# Refining a minibinder against ribosomal protein uS11c

The target is small ribosomal subunit protein uS11c from Euglena gracilis: MIKQKKKIIKITKKKFPKGIVHIKTTYNNVLVSVSDPKGNVIAWSSSGACGFKSSKKATPLATKTTTAIAVKKAIEQGLQKVEINISGPGTGRETALKCVQSLGLRISCIRDVTPLPHNGCRPSKRRRI

The starting design is a 91-residue minibinder: EEYFYSEKYIKLIVKTIIDYYIEEGSSDLEEFEEVFDNLAKKYKRNGLLKELINYIKERKKEVEKIDPEKYKKLIELLEKLIERYEKKLNQ

Here is the predicted structure of the unmutated complex.
């Protein structure tokens, strides 16, 4: 059963040239994931997996290390260009961006996607906007 | 978590942590020491402590070539950690 697909499978296609790096921080953890444009997660890492214990809080060092691991896994799958979504508190934003650039990825845009707090309790006159 | 223990990710983790100190200047060396001690415990449990030691040695030599006087405290810490972890390798 020899189909021409055998060479295609063995050539290791660049399946994910574009992706989205999602960096989520809390006071005591960092989660980084990389997804394709369709939303399928292709790689992820956490600060705990990188050897950081929950001793105090997420640090810029922890953010950099976690980002490097997740991004490296994605680069092995062919990632070349990314959008970056950052959410949550923390001071590691610039450190994570430098890490992504140092690993050779092109950054097309950067978004802060921190969830907004609830704010809908108003008098009846302002029910629509 | 299996990717964390592959040889290339050990090298990347070590390089990333050490280079953070170089890029950001006088970071808290106590934090770096704590992080490496935690890594050493994890890698010893998984039979990878020798690999960790080797990559610390490799990056220490590279830092010495950059500027041994500027990074003297970092180099001394790395020497201390190498000695500490080599003792643990023999236990």
């Amino acid at each position: 059963m020899i189909k021409q697909k055998k060479k295609i499978i063995k050539i290791t296609k660049k399946k994910f040239p574009k992706g989205i790096v999602h960096i989520k921080t809390t006071y005591n953890n960092v989660l980084v994931s990389v997804s394709d444009p369709k939303g399928n997660v292709i790689a992820w890492s956490s600060s705990g997996a990188c050897g950081f214990k929950s001793s105090k809080k997420a640090t810029p060092l922890a953010t950099k290390t976690t980002t490097a691991i997740a991004v490296k896994k994605a680069i092995e799958q062919g990632l070349q260009k990314v959008e970056i979504n950052i959410s949550g508190p923390g001071t590691g934003r610039e450190t994570a961006l430098k890490c992504v650039q140092s690993l050779g990825l092109r950054i097309s845009c950067i978004r802060d996607v921190t969830p907004l707090p609830h704010n809908g309790c108003r008098p009846s006159k302002r029910r629509r906007i | 978590e299996e990717y964390f223990y592959s040889e290339k990710y050990i090298k990347l983790i070590v390089k990333t942590i050490i280079d953070y100190y170089i890029e950001e200047g006088s970071s808290d060396l106590e934090e770096f020491e704590e992080v490496f001690d935690n890594l050493a415990k994890k890698y010893k449990r998984n039979g990878l402590l020798k690999e960790l030691i080797n990559y610390i040695k490799e990056r220490k030599k590279e830092v010495e070539k950059i500027d041994p006087e500027k990074y003297k405290k970092l180099i001394e810490l790395l020497e201390k950690l190498i000695e500490r972890y080599e003792k643990k390798l023999n236990q």

The site centers on a target helix carrying L61, K64, T65, A68, I69, K72, K73 and E76, a mix of nonpolar surface and charged side chains. Beside it lie strand residues W44 and S45, helical A49 and C50, and a loop running from G51 to T59. The binder lays its first helix along the long target helix, while its second reaches toward the loop.

Every structure here is computed, and every outcome comes from a prediction model's rating of the interface, with nothing measured. Each candidate is built on the best design so far, the current lead, and compared with it.

## 1. Y20->I

Y20, in the binder's first helix, rests against the target's P60, L61, K64 and T95. With the change to isoleucine, the predicted interaction is reinforced, and this becomes the current lead.

The pose shifts, and I20 sits on target K64 and T65. Binder I13 reaches C50, and T16 gains I69 and a hydrogen bond to K72, while Y9 lets go of K72, K73 and E76. A more compact nonpolar side chain may let the helix settle better.

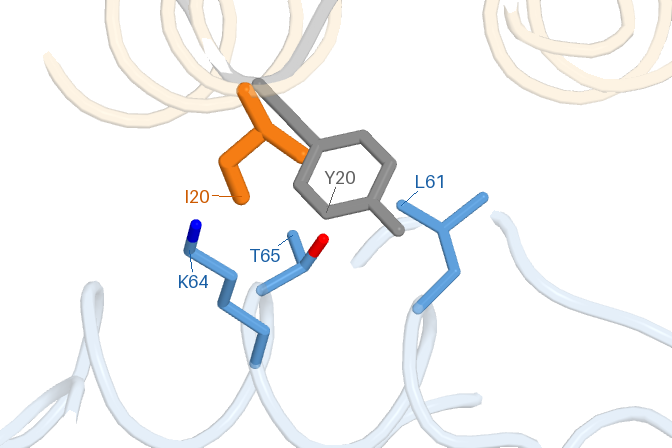
Y20->I near target L61, K64 and T65, with the old binder laid onto the new pose, the old side chain gray, the new one orange and target residues blue. Each close-up shows one of several predicted models, with close polar atoms joined by dashes; the text follows the consensus of the predictions, so the two can differ.

## 2. I13->F and D19->E

Both positions are in the first helix, where I13 touches target C50 and I69 and D19 has no steady partner. The pair is likely an improvement, and both mutations carry forward.

F13 lies against C50 and T65, and the longer E19 forms a salt bridge with target K72. Binder E24 settles against K64 as E23 loses its bridge there. Better filling and charge pairing are both plausible reasons, but this candidate cannot separate them.

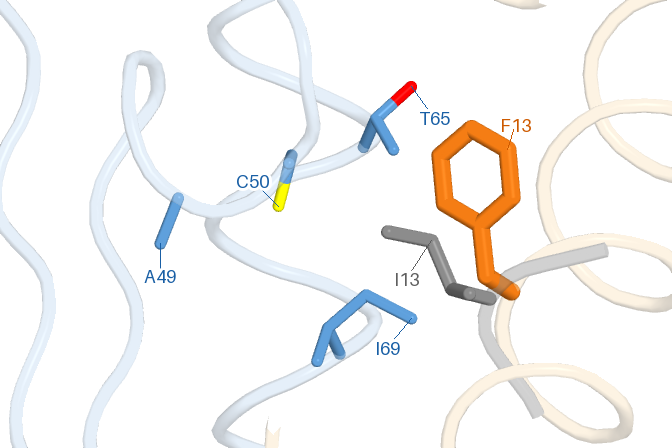
I13->F with target A49, C50, T65 and I69.

## 3. I17->V

Binder I17, in the first helix, only grazes target F52, L61 and T65. If valine is tested here, it should come out behind the current lead.

V17 keeps just a faint contact with T65. Isoleucine's extra carbon probably helps fill the space between the proteins.

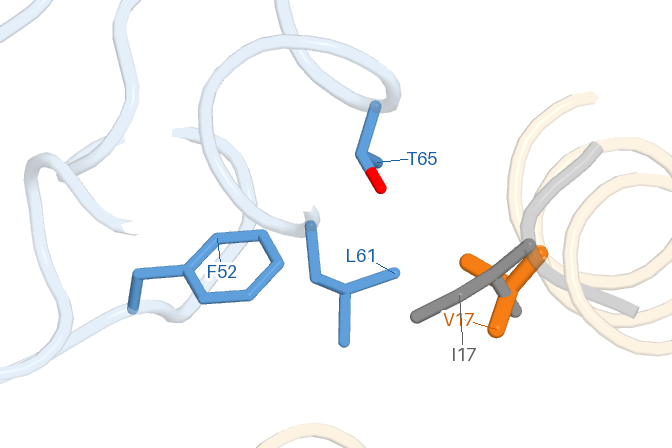
I17->V with target F52, L61 and T65.

## 4. E19->W and I20->N

Binder E19 pairs with target K72, and I20 leans on K64 and T65. The computed verdict on tryptophan and asparagine here is a large loss.

The model cannot place the binder with confidence. One mutation removes a negative charge and the other makes a nonpolar contact polar, so either could be responsible.

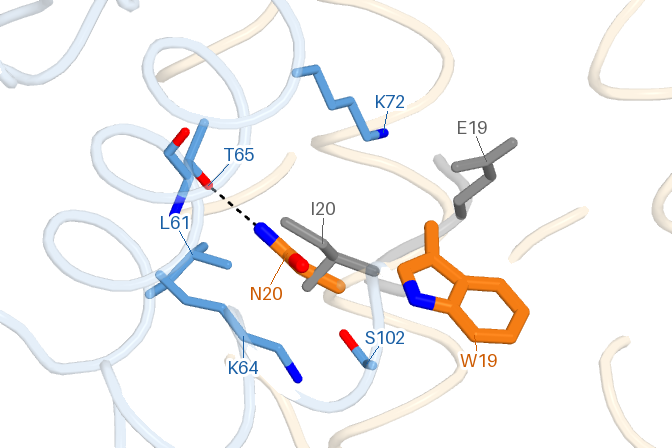
I20->N and E19->W with target L61, K64, T65, K72 and S102.

## 5. I20->T

This time binder I20, resting on target K64 and T65, changes alone. With threonine in place, predicted binding is much weaker than for the current lead.

No reliable pose emerges. Threonine branches like isoleucine but is shorter and polar, so it probably covers the carbon-rich stem of K64 poorly.

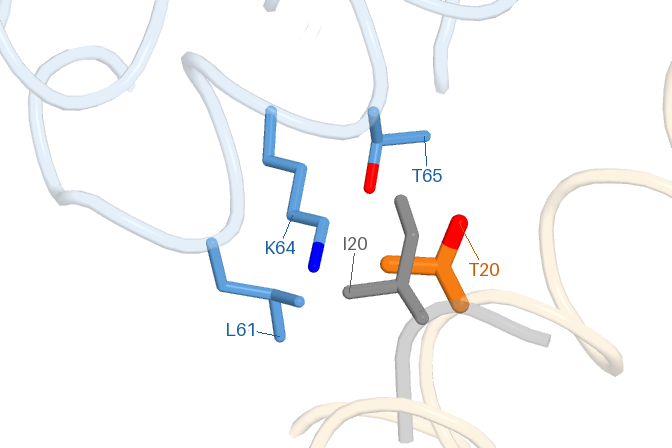
I20->T with target L61, K64 and T65.

## 6. F4->Y

F4, in the binder's opening loop, lies on target W44, S45 and A49. The added hydroxyl undermines the modelled interaction.

Y4 keeps W44 and A49 and hydrogen-bonds to the W44 backbone, but no longer rests on S45. The new bond may not repay the cost of pulling a hydroxyl out of water.

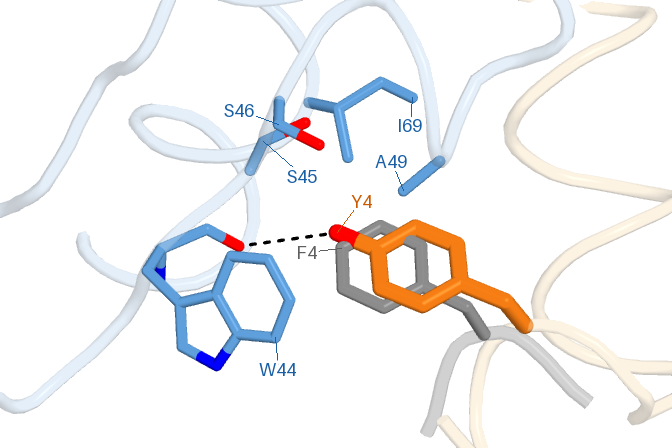
F4->Y with target W44, S45, S46, A49 and I69.

## 7. E19->L and I20->V

Leucine replaces the binder's partner for target K72, and valine shortens the side chain on K64 and T65. The combination is likely a major setback.

The binder's placement becomes uncertain. Keeping both positions nonpolar does not appear to be enough, though the lost charge and lost bulk cannot be told apart here.

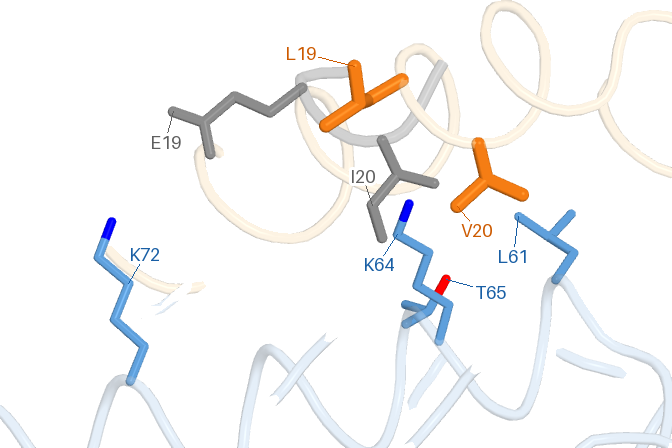
I20->V and E19->L with target L61, K64, T65 and K72.

## 8. E1->D and E24->R

E1, at the binder's tip, brushes target W44, while E24 in the first helix lies along K64 and forms a salt bridge with it. If tested, this pair should finish far behind the current lead.

There is no trustworthy pose to inspect. Putting a positive charge beside K64 is the natural suspect, but neither mutation is tried alone.

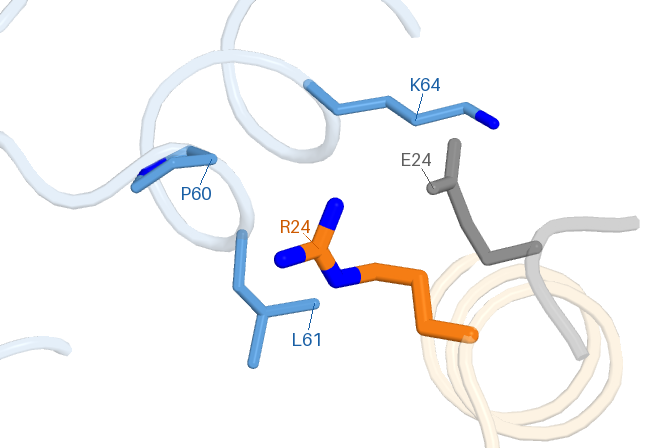
E24->R with target P60, L61 and K64.

## 9. E19->R

Arginine reverses the charge of binder E19, the salt bridge partner of target K72. The model's verdict is a heavy loss.

R19 sits close to K72, so repulsion probably replaces attraction.

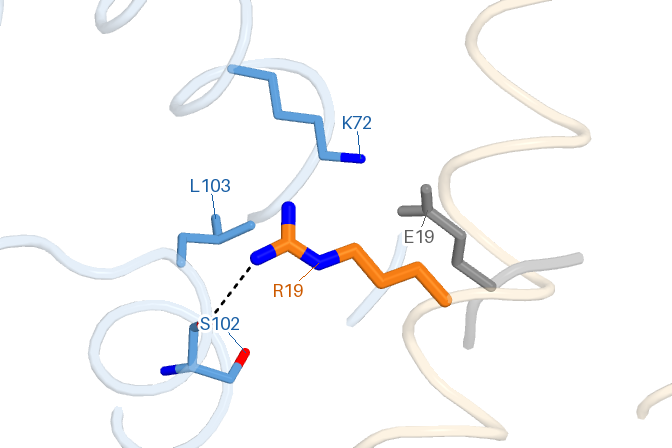
E19->R with target K72, S102 and L103.

## 10. E19->Y

The same binder glutamate, paired with target K72, now becomes an uncharged aromatic. With Y19 in place, binding is expected to be far weaker than for the current lead.

The model finds no convincing arrangement. Tyrosine brings no positive charge, so the trouble may be the missing acid, the bulky ring or both.

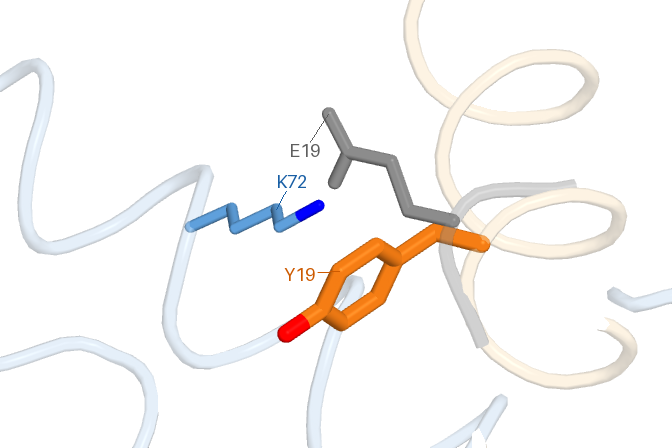
E19->Y with target K72.

## 11. K8->R

K8, early in the binder's first helix, forms a salt bridge with target E76. The switch to arginine badly undermines the predicted interaction.

R8 still bridges to E76, and the contacts do not explain the drop.

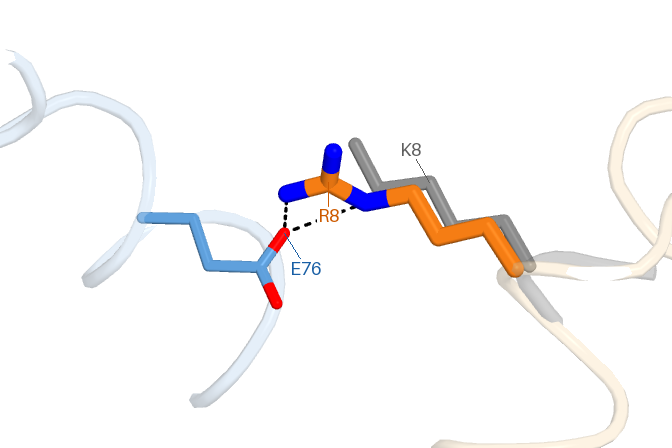
K8->R with target E76.

## 12. F4->S

The ring of binder F4 covers target W44, S45 and A49. Trading it for serine is likely a severe setback.

S4 makes no lasting contact. Elsewhere, binder Y9 moves from I69 to K73, and E24 stops resting on K64. The ring seems to anchor this end of the binder in a way that tiny serine cannot.

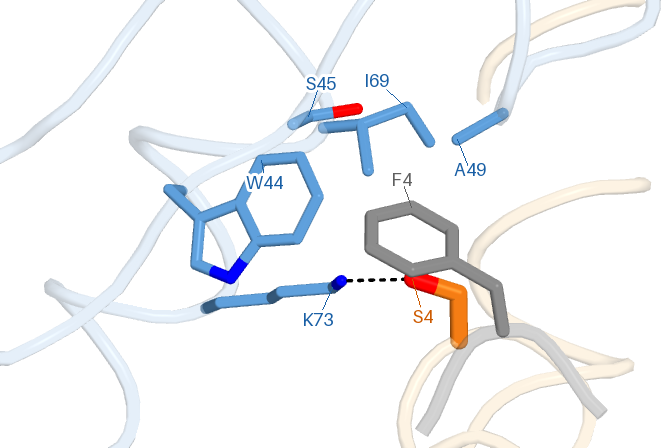
F4->S with target W44, S45, A49, I69 and K73.

## 13. L12->Q

L12, in the binder's first helix, nestles against target I69 and K72. Glutamine here should come out well behind the current lead if tested.

Q12 touches the same residues, so the difference is probably chemical. A polar amide is a poor match for isoleucine and the nonpolar stem of a lysine.

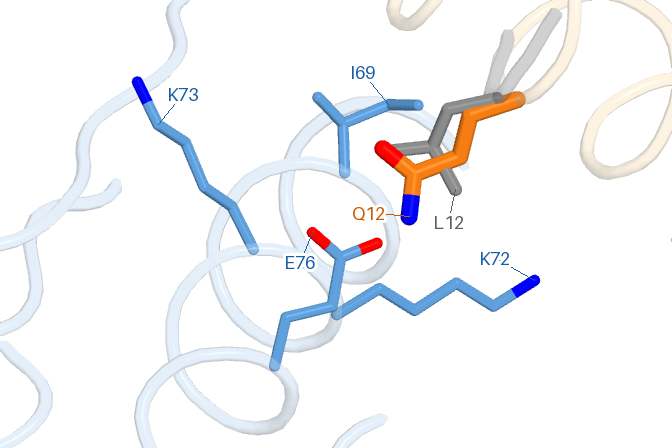
L12->Q with target I69, K72, K73 and E76.

## 14. V35->S

V35, in the binder's second helix, sits against target F52. Serine's computed verdict is a large loss.

S35 still touches F52 and adds a hydrogen bond to the C50 backbone. That bond apparently cannot replace valine's nonpolar surface against the ring.

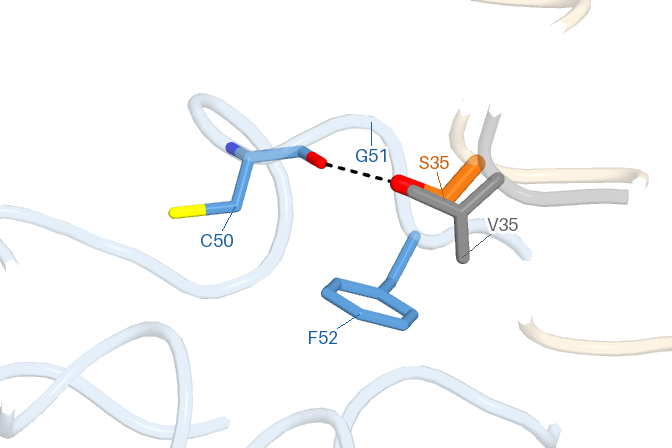
V35->S with target C50, G51 and F52.

## 15. F4->N

Asparagine now replaces the binder ring that lies on target W44, S45 and A49. With N4 in place, predicted binding is weaker than for the current lead.

N4 keeps A49 and hydrogen-bonds to K73. Binder Y3 takes over W44 and Y5 bonds to the A49 backbone, though the bridge from K8 to E76 is lost. These substitute contacts may be why asparagine costs less than serine.

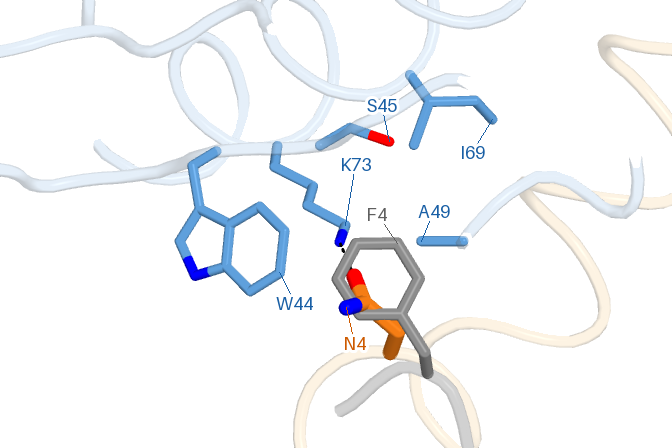
F4->N with target W44, S45, A49, I69 and K73.

## 16. I20->V

Binder I20, against target K64 and T65, loses a single carbon, with E19 left intact. The modelled interaction is sharply undermined.

V20 touches L61 and K64 but misses T65, and binder F13 loses T65 too. Valine is nonpolar, so size seems to matter here, with tyrosine perhaps too bulky and valine and threonine too short.

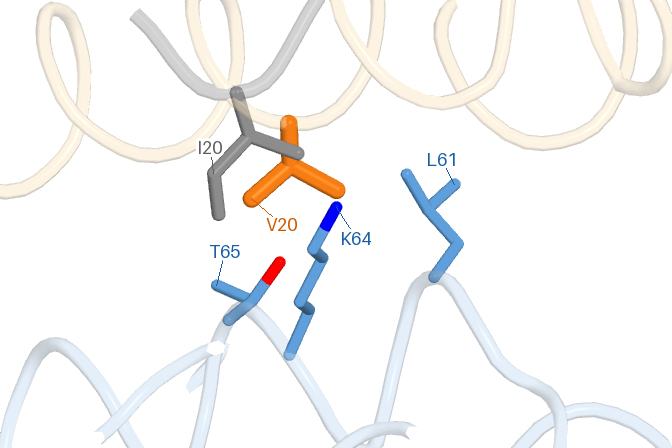
I20->V with target L61, K64 and T65.

## 17. Y9->F

Y9, in the binder's first helix, rests on target I69. Removing its hydroxyl is likely an improvement, and this candidate becomes the current lead.

F9 keeps I69 and adds C50. The tyrosine lost its hydrogen bond to E76 when the pose first shifted, and a plain ring probably suits these nonpolar surroundings better.

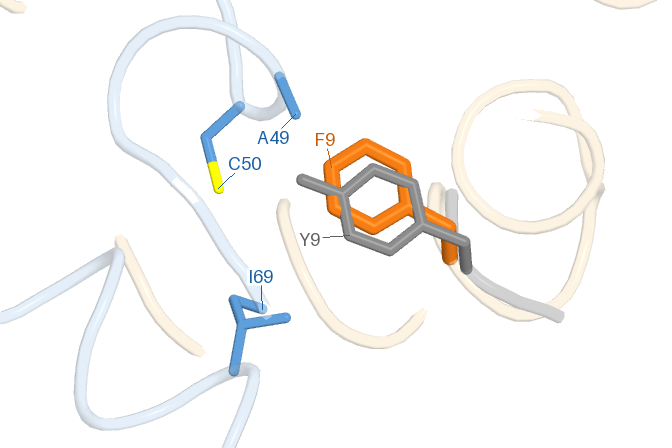
Y9->F with target A49, C50 and I69.

## 18. I17->V and L39->V

In the current lead, binder I17 contacts target L61, and L39 in the second helix contacts G51. If tested, the double valine should fall far behind.

V17 only skims T65, and V39 barely reaches C50 and G51. Both shorter side chains probably leave gaps. I17->V was already unfavorable in an earlier lead, but the share due to L39->V is unknown.

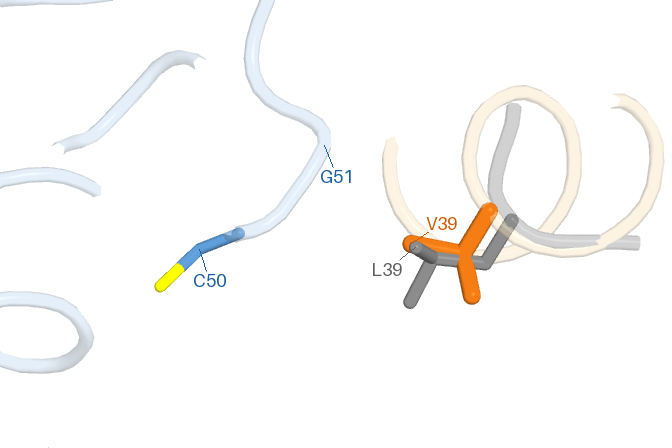
L39->V with target C50 and G51.

## 19. E19->D

Binder E19, bridged to target K72, returns to the original aspartate. The predicted verdict is neutral, and the current lead keeps E19.

D19 has no steady target contact, so the salt bridge itself looks dispensable. A nearby negative charge may be enough, which fits the poor showing of arginine and tyrosine. It also suggests that I13->F supplied most of the gain in candidate 2.

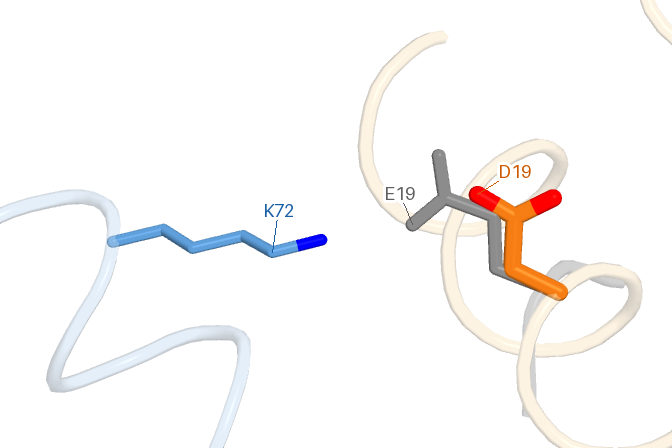
E19->D with target K72.

## The final design

The best design is candidate 17, which carries Y9->F, I13->F, D19->E and Y20->I. It rates far above the start, with a confidently predicted interface.

Its sequence is: EEYFYSEKFIKLFVKTIIEIYIEEGSSDLEEFEEVFDNLAKKYKRNGLLKELINYIKERKKEVEKIDPEKYKKLIELLEKLIERYEKKLNQ

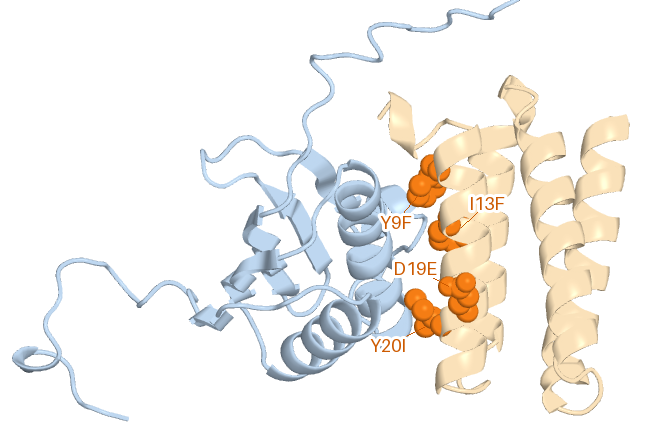
The whole final complex, with the target pale blue, the binder pale orange and side chains that differ from the start as orange spheres.

## What this target wants

The predictions favor a well-fitted nonpolar face on the binder's first helix. That means phenylalanine at 9 against target C50 and I69, leucine at 12 against I69 and K72, probably phenylalanine at 13 against T65, and isoleucine at 17 against L61. Position 20, on K64 and T65, prefers isoleucine to everything else tried. On the flanks, binder F4 covers W44, S45 and A49, and V35 meets F52.

Around that core, the predictions favor lysine at binder position 8 opposite target E76, and either acid at 19 near K72. Glutamate at 24 opposite K64 looks worth keeping, though it is never changed alone.

They argue against shortening the nonpolar contacts, making them polar even when a hydrogen bond results, adding hydroxyls to the rings at 4 and 9, and placing positive charge beside the target's lysines.